# Editing an antibody Fv against a bacterial helix-turn-helix protein

The target, a bacterial helix-turn-helix protein: MDKKEKIKQDFGSHLQKLRVSKDLSIRKLASRSNLEYSQVQRIEQGKVNITLSTIHALAEGLEISTAELFTY

The starting Fv, with its heavy chain (HC) and light chain (LC) each numbered sequentially: VH: QVQLVQSGAEVKKPGASVKVSCKASGYISPNSLLSWVRQAPGQGLEWMGVILLGEKPKYAQKLQGRVTMTTDTSTSTAYMELRSLRSDDTAVYYCARQYKGNLDVWGQGTTVTVSS VL: DIQMTQSPSSLSASVGDRVTITCRASEDIDSVLSWYQQKPGKAPKLLIYAADDLETGVPSRFSGSGSGTDFTLTISSLQPEDFATYYCQQDDKWITFGQGTKLEIK

Folding the sequences together gives this model.
Amino acid sequence: MDKKEKIKQDFGSHLQKLRVSKDLSIRKLASRSNLEYSQVQRIEQGKVNITLSTIHALAEGLEISTAELFTY
Amino acid sequence: QVQLVQSGAEVKKPGASVKVSCKASGYISPNSLLSWVRQAPGQGLEWMGVILLGEKPKYAQKLQGRVTMTTDTSTSTAYMELRSLRSDDTAVYYCARQYKGNLDVWGQGTTVTVSS
Amino acid sequence: DIQMTQSPSSLSASVGDRVTITCRASEDIDSVLSWYQQKPGKAPKLLIYAADDLETGVPSRFSGSGSGTDFTLTISSLQPEDFATYYCQQDDKWITFGQGTKLEIK
Repeated sequence: MDKKEKIKQDFGSHLQKLRVSKDLSIRKLASRSNLEYSQVQRIEQGKVNITLSTIHALAEGLEISTAELFTY
Repeated sequence: QVQLVQSGAEVKKPGASVKVSCKASGYISPNSLLSWVRQAPGQGLEWMGVILLGEKPKYAQKLQGRVTMTTDTSTSTAYMELRSLRSDDTAVYYCARQYKGNLDVWGQGTTVTVSS
Repeated sequence: DIQMTQSPSSLSASVGDRVTITCRASEDIDSVLSWYQQKPGKAPKLLIYAADDLETGVPSRFSGSGSGTDFTLTISSLQPEDFATYYCQQDDKWITFGQGTKLEIK
């Protein structure tokens, strides 16, 4: 089992859960986060090792703390 | 590995309700979502809604008001209740785990027949 | 809601044939597209996610392509076990499925 892959997959699934809970499409979250549609898509699919600035952008788009983004 | 085992077939009259269970065995990530999907005889797949652990479920618009999805974490079991049944609710009902944006694990299906 | 339109609705093919099935989304969904295989009496099985990524254990004769609104599933050399119904699925906000494509033996 690849630990890096599991980290990305678990984060991606958590992001999807939070987004869906807030009634946001991938397109809407990307817009609110000032990210590209494809960036949010690939993050949710566990394909990306995201940057610190992207973490903050997602938290802003979801209107939650960065801490809540990693509470899982 | 995760397995989803559903309750057995049901025969109902129009106007009744049905409650289908979906029991998970094995590890379920708290980041997993559980969707319900149905398939009428000879027809395609229709998404019904999703359970979000720790959050309110989300339902397909055409079923809003007739469907309730719940969980019992002590038994690792999810439930889907469909009320005011009509003949066009006759279908196989599936639960499916959503992880990494994909429905990667499916239950075996529960046949619900609604006939007068 | 985003509508998914598959074509053809059915096709007949022989073992060894190259088969292509298409799926069109009513809106741009980038690559948020999955393909499922379903055999009679069985639950669907995930084949491809993210438009072109093979799920673990899926034979390499299956491939996906496309982005935006137009997507294809290709089986490069059809095998007897590939006769089934195939569904595309999008997941931008709410899940919707295509109506299915039934692949039959000629």

All structures and binding effects described here were predicted by computer, not measured in a laboratory.

## Round 1: LC D91→N

LC D91, in CDR-L3, formed a hydrogen bond with Q16 on a target helix. Asparagine kept its shape but removed its charge.

The variant ranked far lower, and the starting design remained the baseline. The prediction could not place the edited Fv reliably on the target. Aspartate may have helped anchor this particular version of the loop, but there were no dependable contacts to check that against.

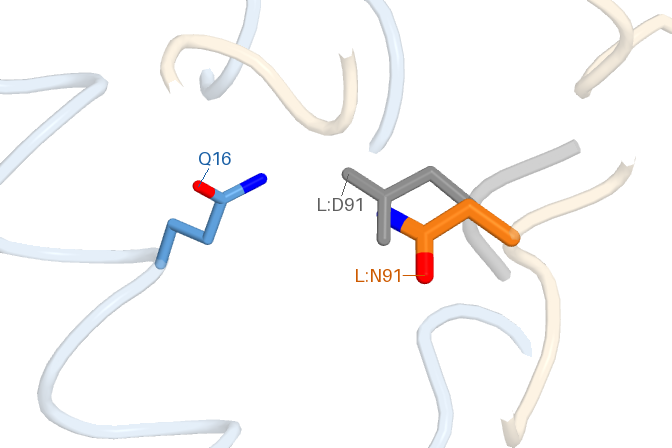
LC D91→N beside target Q16, with the old side chain gray, the new one orange and target residues blue, as in all the close-ups. Dashes in these pictures mark polar contacts in a single prediction; a bond that most other predictions lack is treated as absent in the text.

## Round 2: LC D92→E

LC D92, also in CDR-L3, hydrogen-bonded to target Y37 and to the backbone of target I26 and R27, while its own backbone bonded to target R19. The edit lengthened the side chain by one carbon.

Predicted affinity increased greatly, and this design became the baseline. Glutamate kept those bonds, added one to target S25, and lay against target S25, I26 and Y37. The extra reach probably let the same acidic group sit more snugly where a target loop enters a helix.

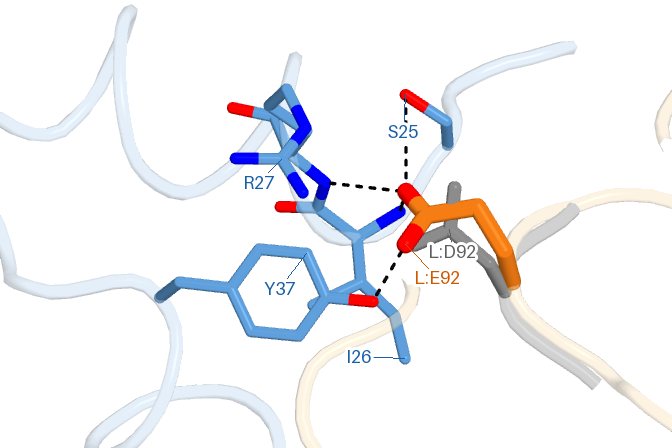
LC D92→E with target S25, I26, R27 and Y37.

## Round 3: HC Y99→L

HC Y99, in CDR-H3, rested against Q9 and S13 on a target helix and hydrogen-bonded to target D10. The edit removed both its ring and its hydroxyl.

The result was a poorer predicted binder, so tyrosine stayed. Leucine only grazed target S13. Hydrogen bonds from HC N31 to the target D10 backbone and from the HC K100 backbone to target S13 also disappeared, as did LC E92's packing against target I26. This polar surface seems to suit a long side chain that can both pack and hydrogen-bond.

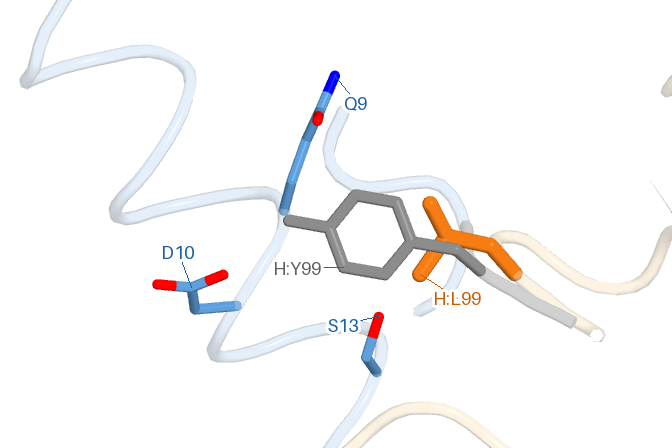
HC Y99→L with target Q9, D10 and S13.

## Round 4: HC S29→L

HC S29, in CDR-H1, made a hydrogen bond to target D10. It was replaced with the larger, nonpolar leucine.

This design came out behind in the prediction and was dropped. Leucine found no lasting contact with the target, and nearby HC N31 lost its hydrogen bond to target H14. The added bulk may have disturbed the loop while offering nothing to a charged patch.

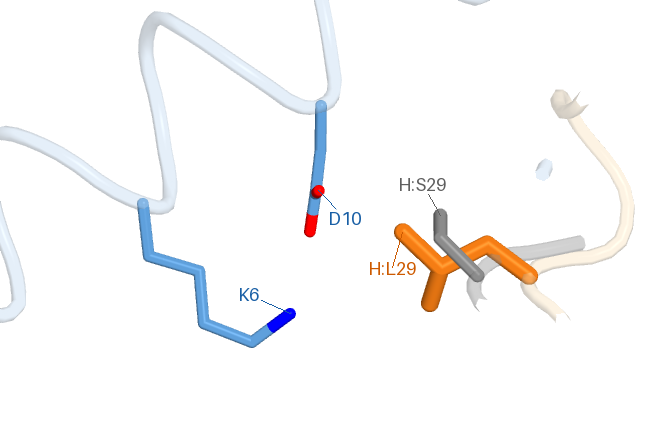
HC S29→L with target K6 and D10.

## Round 5: HC G101→L

HC G101, in CDR-H3, had no side chain and only brushed target Q16 and E44. The edit put a branched hydrocarbon there.

The design ranked higher and took over as the baseline. Leucine nestled among target Q16, I26, Q41, E44 and Q45, all on helices. It probably filled a hollow lined by the isoleucine and the carbon stems of the polar residues. That apparently outweighed the loss of backbone hydrogen bonds from HC K100 to target S13 and from LC S31 to target Q41.

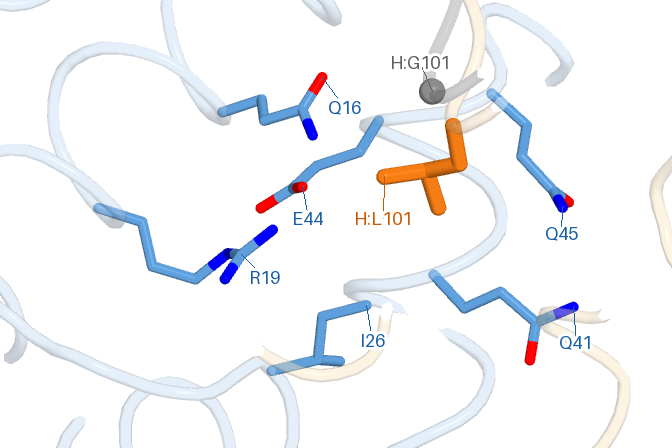
HC G101→L with target Q16, R19, I26, Q41, E44 and Q45.

## Round 6: HC K58→I and LC D28→K

HC K58, in CDR-H2, lay across target V20 and S21, hydrogen-bonded to the latter's backbone and formed a salt bridge with target D23. LC D28, in CDR-L1, held target R27 through a salt bridge and a backbone hydrogen bond. The edits removed one charge and reversed the other.

Predicted affinity fell sharply, and neither edit was kept. HC I58 touched only target V20, and LC K28 retained only the backbone bond. Despite some contacts gained elsewhere, losing the salt bridges and placing lysine near arginine probably cost too much. Each edit's share is unknown.

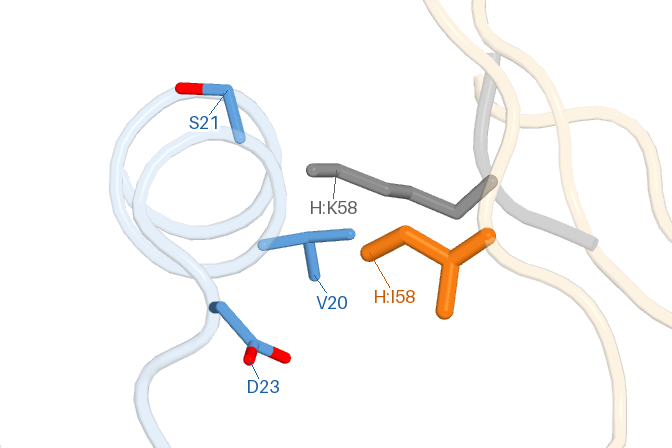
HC K58→I with target V20, S21 and D23.

## Round 7: HC L53→Y

HC L53, in CDR-H2, hydrogen-bonded to target K17 through its backbone. Tyrosine introduced an aromatic ring.

The ranking was essentially unchanged, and the baseline kept leucine. Tyrosine made the same bond and added nothing. A contact made by the main chain can often survive a change of side chain, which likely explains the tolerance.

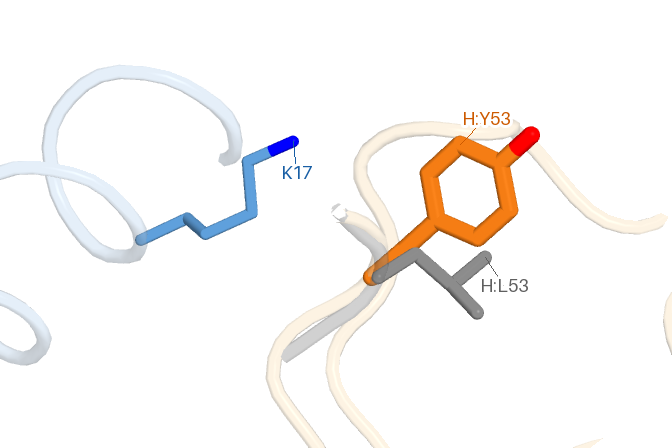
HC L53→Y with target K17.

## Round 8: HC L101→D and LC V32→M

HC L101 sat among target Q16, I26, Q41, E44 and Q45, while LC V32, in CDR-L1, pressed against target I26, Y37 and Q41. One became acidic and the other longer and more flexible.

The pair came out far behind in the prediction and was discarded. No trustworthy arrangement of the complex emerged. Burying aspartate near target E44 would be expected to be costly, and methionine may have crowded the same region, but the two effects cannot be separated.

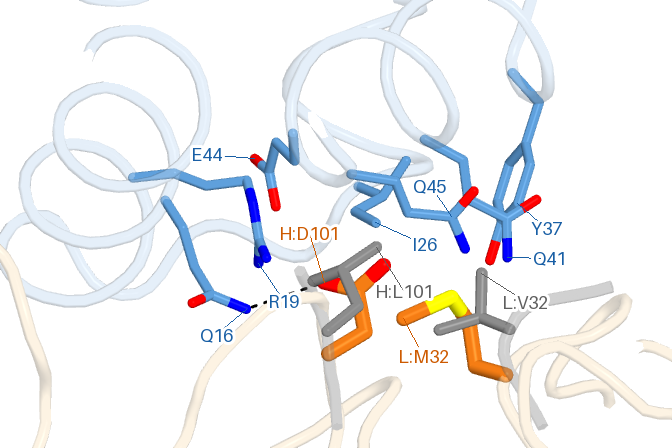
HC L101→D and LC V32→M with target Q16, R19, I26, Y37, Q41, E44 and Q45.

## Round 9: HC Y27→L and LC K93→D

HC Y27, in CDR-H1, hydrogen-bonded to target K6. LC K93, in CDR-L3, ran along the target loop of D23, L24 and S25 and bonded to the backbone of target D23. The edits removed a hydroxyl-bearing ring and reversed a charge.

This was a much poorer predicted binder, and the baseline stood. HC L27 made no persistent target contact, LC D93 met only target S25, and LC E92 lost its backbone bond to target R19. A short acid near target D23 plausibly unsettled CDR-L3, though the heavy-chain edit may also have contributed.

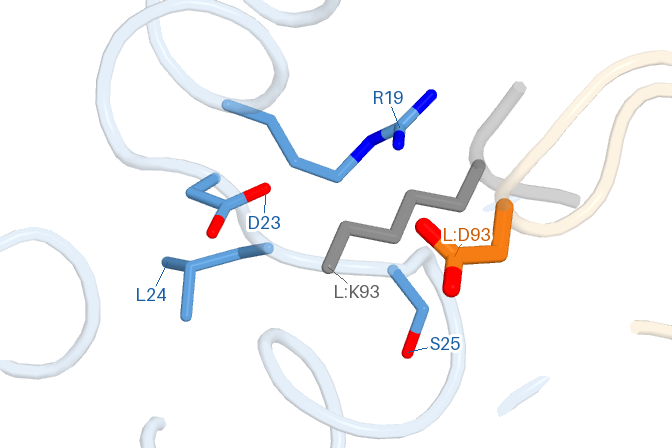
LC K93→D with target R19, D23, L24 and S25.

## Round 10: HC L33→F and HC L101→G

HC L33, in CDR-H1, leaned on target Q16 and K17, and HC L101 occupied the hollow on the other side of target Q16. The first was enlarged and the second returned to glycine.

The design ranked far lower and was set aside. Its position on the target was too uncertain to read contacts from. Reverting to glycine presumably gave up the gain from round 5, but the round 2 design had docked with that glycine and differed only at HC 33. Phenylalanine therefore probably upset the docking, perhaps through its bulk.

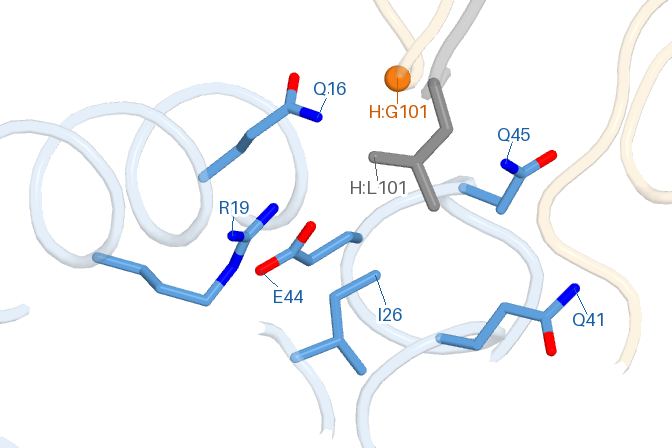
HC L101→G with target Q16, R19, I26, Q41, E44 and Q45.

## Round 11: LC D91→N and LC K93→L

LC D91 still hydrogen-bonded to target Q16, and LC K93 still followed the target's D23–S25 loop. Together the edits removed an opposite pair of charges from CDR-L3.

Predicted affinity increased, and both edits entered the baseline. LC N91 only skimmed target Q16, R19 and I26. LC L93 gave up lysine's hydrogen bond but kept the loop packing and reached target V20, while LC S31 regained its backbone bond to target Q41.

Better nonpolar packing is a plausible reason, though leucine was never tried alone. LC D91→N had ranked far lower in round 1, so its effect seems to depend on context, which now included LC E92, LC L93 and HC L101.

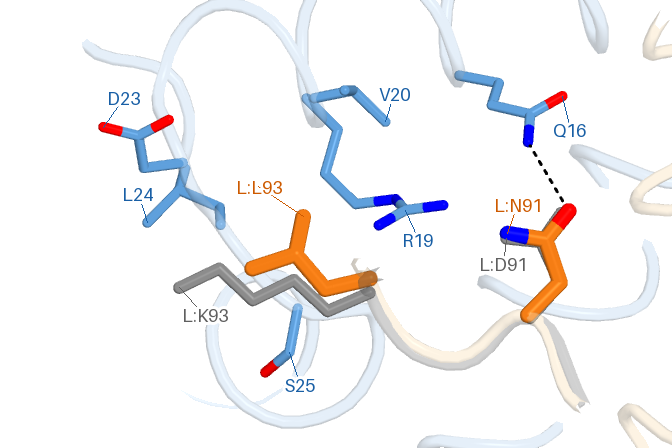
LC K93→L and LC D91→N with target Q16, R19, V20, D23, L24 and S25.

## Round 12: LC N91→Y

LC N91 had only light contact with target Q16, R19 and I26. Tyrosine was a much larger replacement.

The edit ranked lower, so asparagine was retained. Tyrosine merely brushed target I26 and Q45. HC L101 lost its packing against target I26, and HC Y99 switched its hydrogen bond from target Q9 to D10. The ring may have nudged CDR-H3 aside without making useful contacts itself.

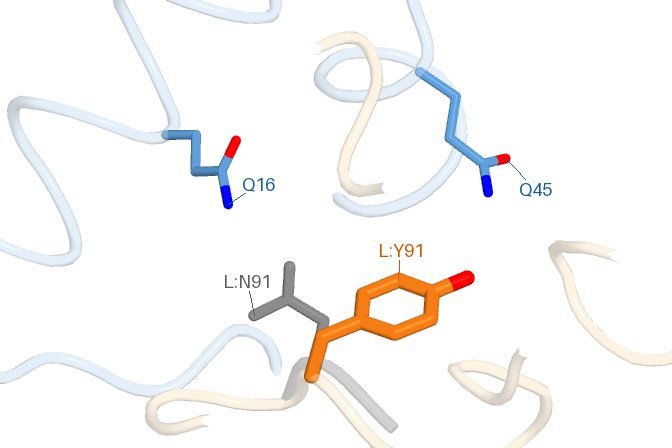
LC N91→Y with target Q16 and Q45.

## Round 13: LC W94→L

LC W94, in CDR-L3, rested on target V20 and D23. Leucine offered a smaller nonpolar surface.

The variant came out about level in the prediction and was not adopted. Leucine had just a glancing contact with target V20, while LC E92 picked up a hydrogen bond to target S25. Either the tryptophan's packing contributed little or the new bond offset its loss.

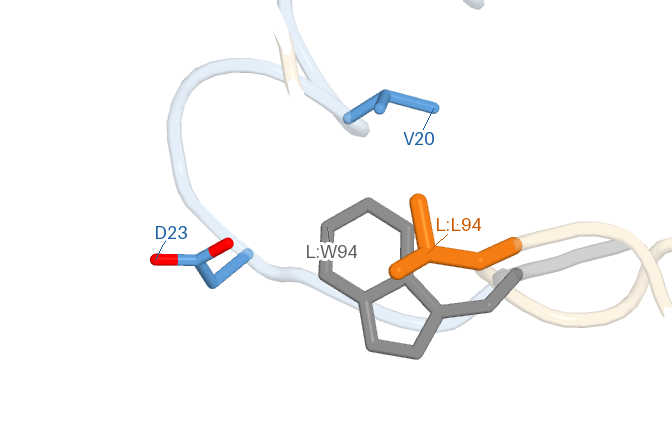
LC W94→L with target V20 and D23.

## Round 14: LC D28→E

LC D28 made its salt bridge and backbone hydrogen bond with target R27. The edit extended the side chain and preserved the charge.

Predicted affinity hardly moved, and aspartate stayed. Glutamate kept the backbone bond but lost the salt bridge, and LC E92 again gained a bond to target S25. The salt bridge thus looked dispensable, at least with an acid still in this position.

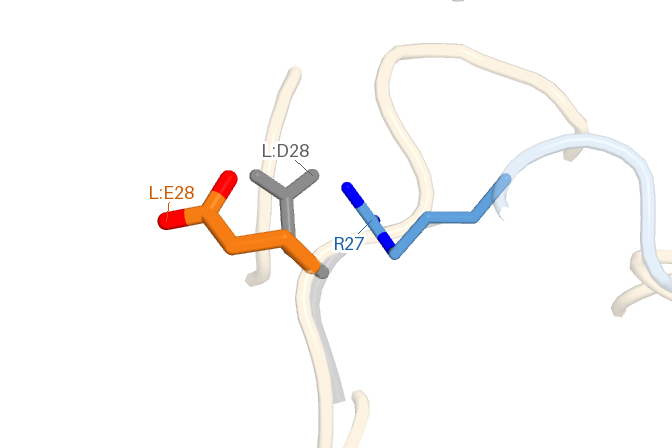
LC D28→E with target R27.

## Round 15: HC L52→D

HC L52, in CDR-H2, covered K17, V20 and S21 near the end of a target helix. Aspartate put a charge on that surface.

The design was a poorer predicted binder, leaving the baseline as it was. Aspartate touched only target K17 and formed no salt bridge with it. The backbone bond to that lysine shifted from HC L53 to HC P30, HC E55 left target S21, and HC K58 left target V20. Leucine's nonpolar packing probably helped seat the whole loop.

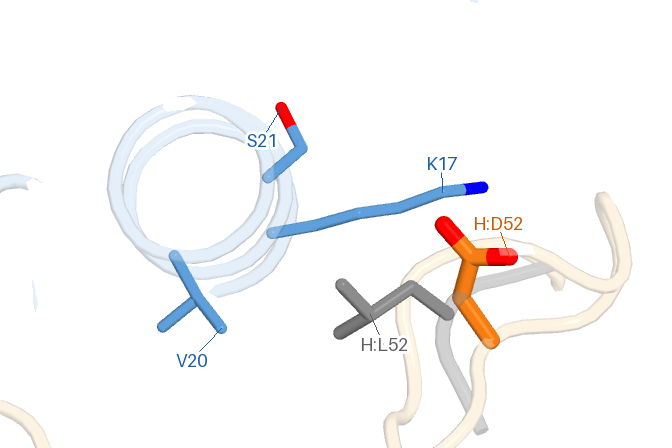
HC L52→D with target K17, V20 and S21.

## Round 16: HC S29→A

In this baseline, HC S29 had only a faint contact with target D10. Alanine removed its hydroxyl.

The two designs ranked about equally, and serine was kept. Alanine grazed target D10 in the same way. The hydroxyl seemed unimportant here, which suggests that leucine's problem in round 4 was size, although the baseline had changed since then.

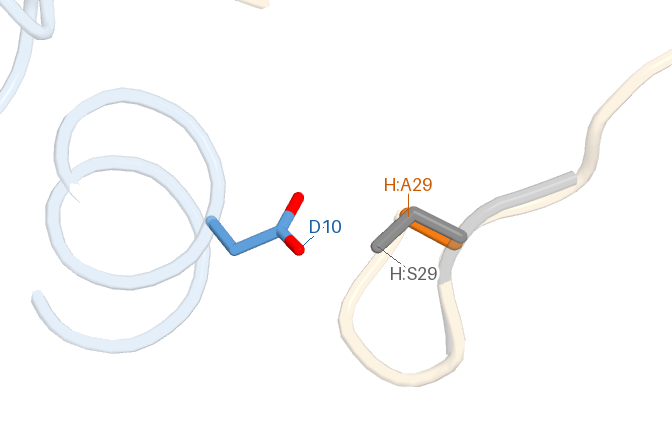
HC S29→A with target D10.

## The final design

The best design overall was the baseline from round 11, carrying HC G101→L, LC D91→N, LC D92→E and LC K93→L. It ranked far higher than the starting Fv, and its interface was predicted with confidence.

Its sequence: VH: QVQLVQSGAEVKKPGASVKVSCKASGYISPNSLLSWVRQAPGQGLEWMGVILLGEKPKYAQKLQGRVTMTTDTSTSTAYMELRSLRSDDTAVYYCARQYKLNLDVWGQGTTVTVSS VL: DIQMTQSPSSLSASVGDRVTITCRASEDIDSVLSWYQQKPGKAPKLLIYAADDLETGVPSRFSGSGSGTDFTLTISSLQPEDFATYYCQQNELWITFGQGTKLEIK

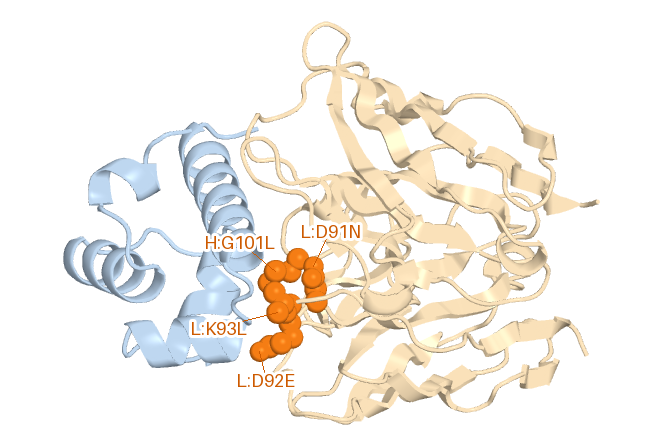
The whole final complex, with the target pale blue, the binder pale orange and the side chains that differ from the start as orange spheres.

## What this target wants from a binder

The predictions favored glutamate at LC 92, reaching target S25, I26, R27 and Y37, and leucine at HC 101, filling the space among target Q16, I26, Q41, E44 and Q45. They also favored leucine at HC 52 over target V20 and tyrosine at HC 99 along the polar helix bearing target Q9 and S13.

Leucine at LC 93 with asparagine at LC 91 was favored as a pair. Lysine at HC 58, tyrosine at HC 27 and valine at LC 32 look worth keeping, though they were changed only alongside other edits. HC 53 and LC 94 tolerated the substitutes tried, LC 28 accepted either acid, and HC 29 either small residue.

The predictions argued against bulky side chains at HC 29, LC 91 and probably HC 33, and against an acid at HC 52. On evidence from paired edits alone, they also discouraged acids at HC 101 and LC 93, near the target's E44 and D23, and lysine at LC 28, facing the target's R27.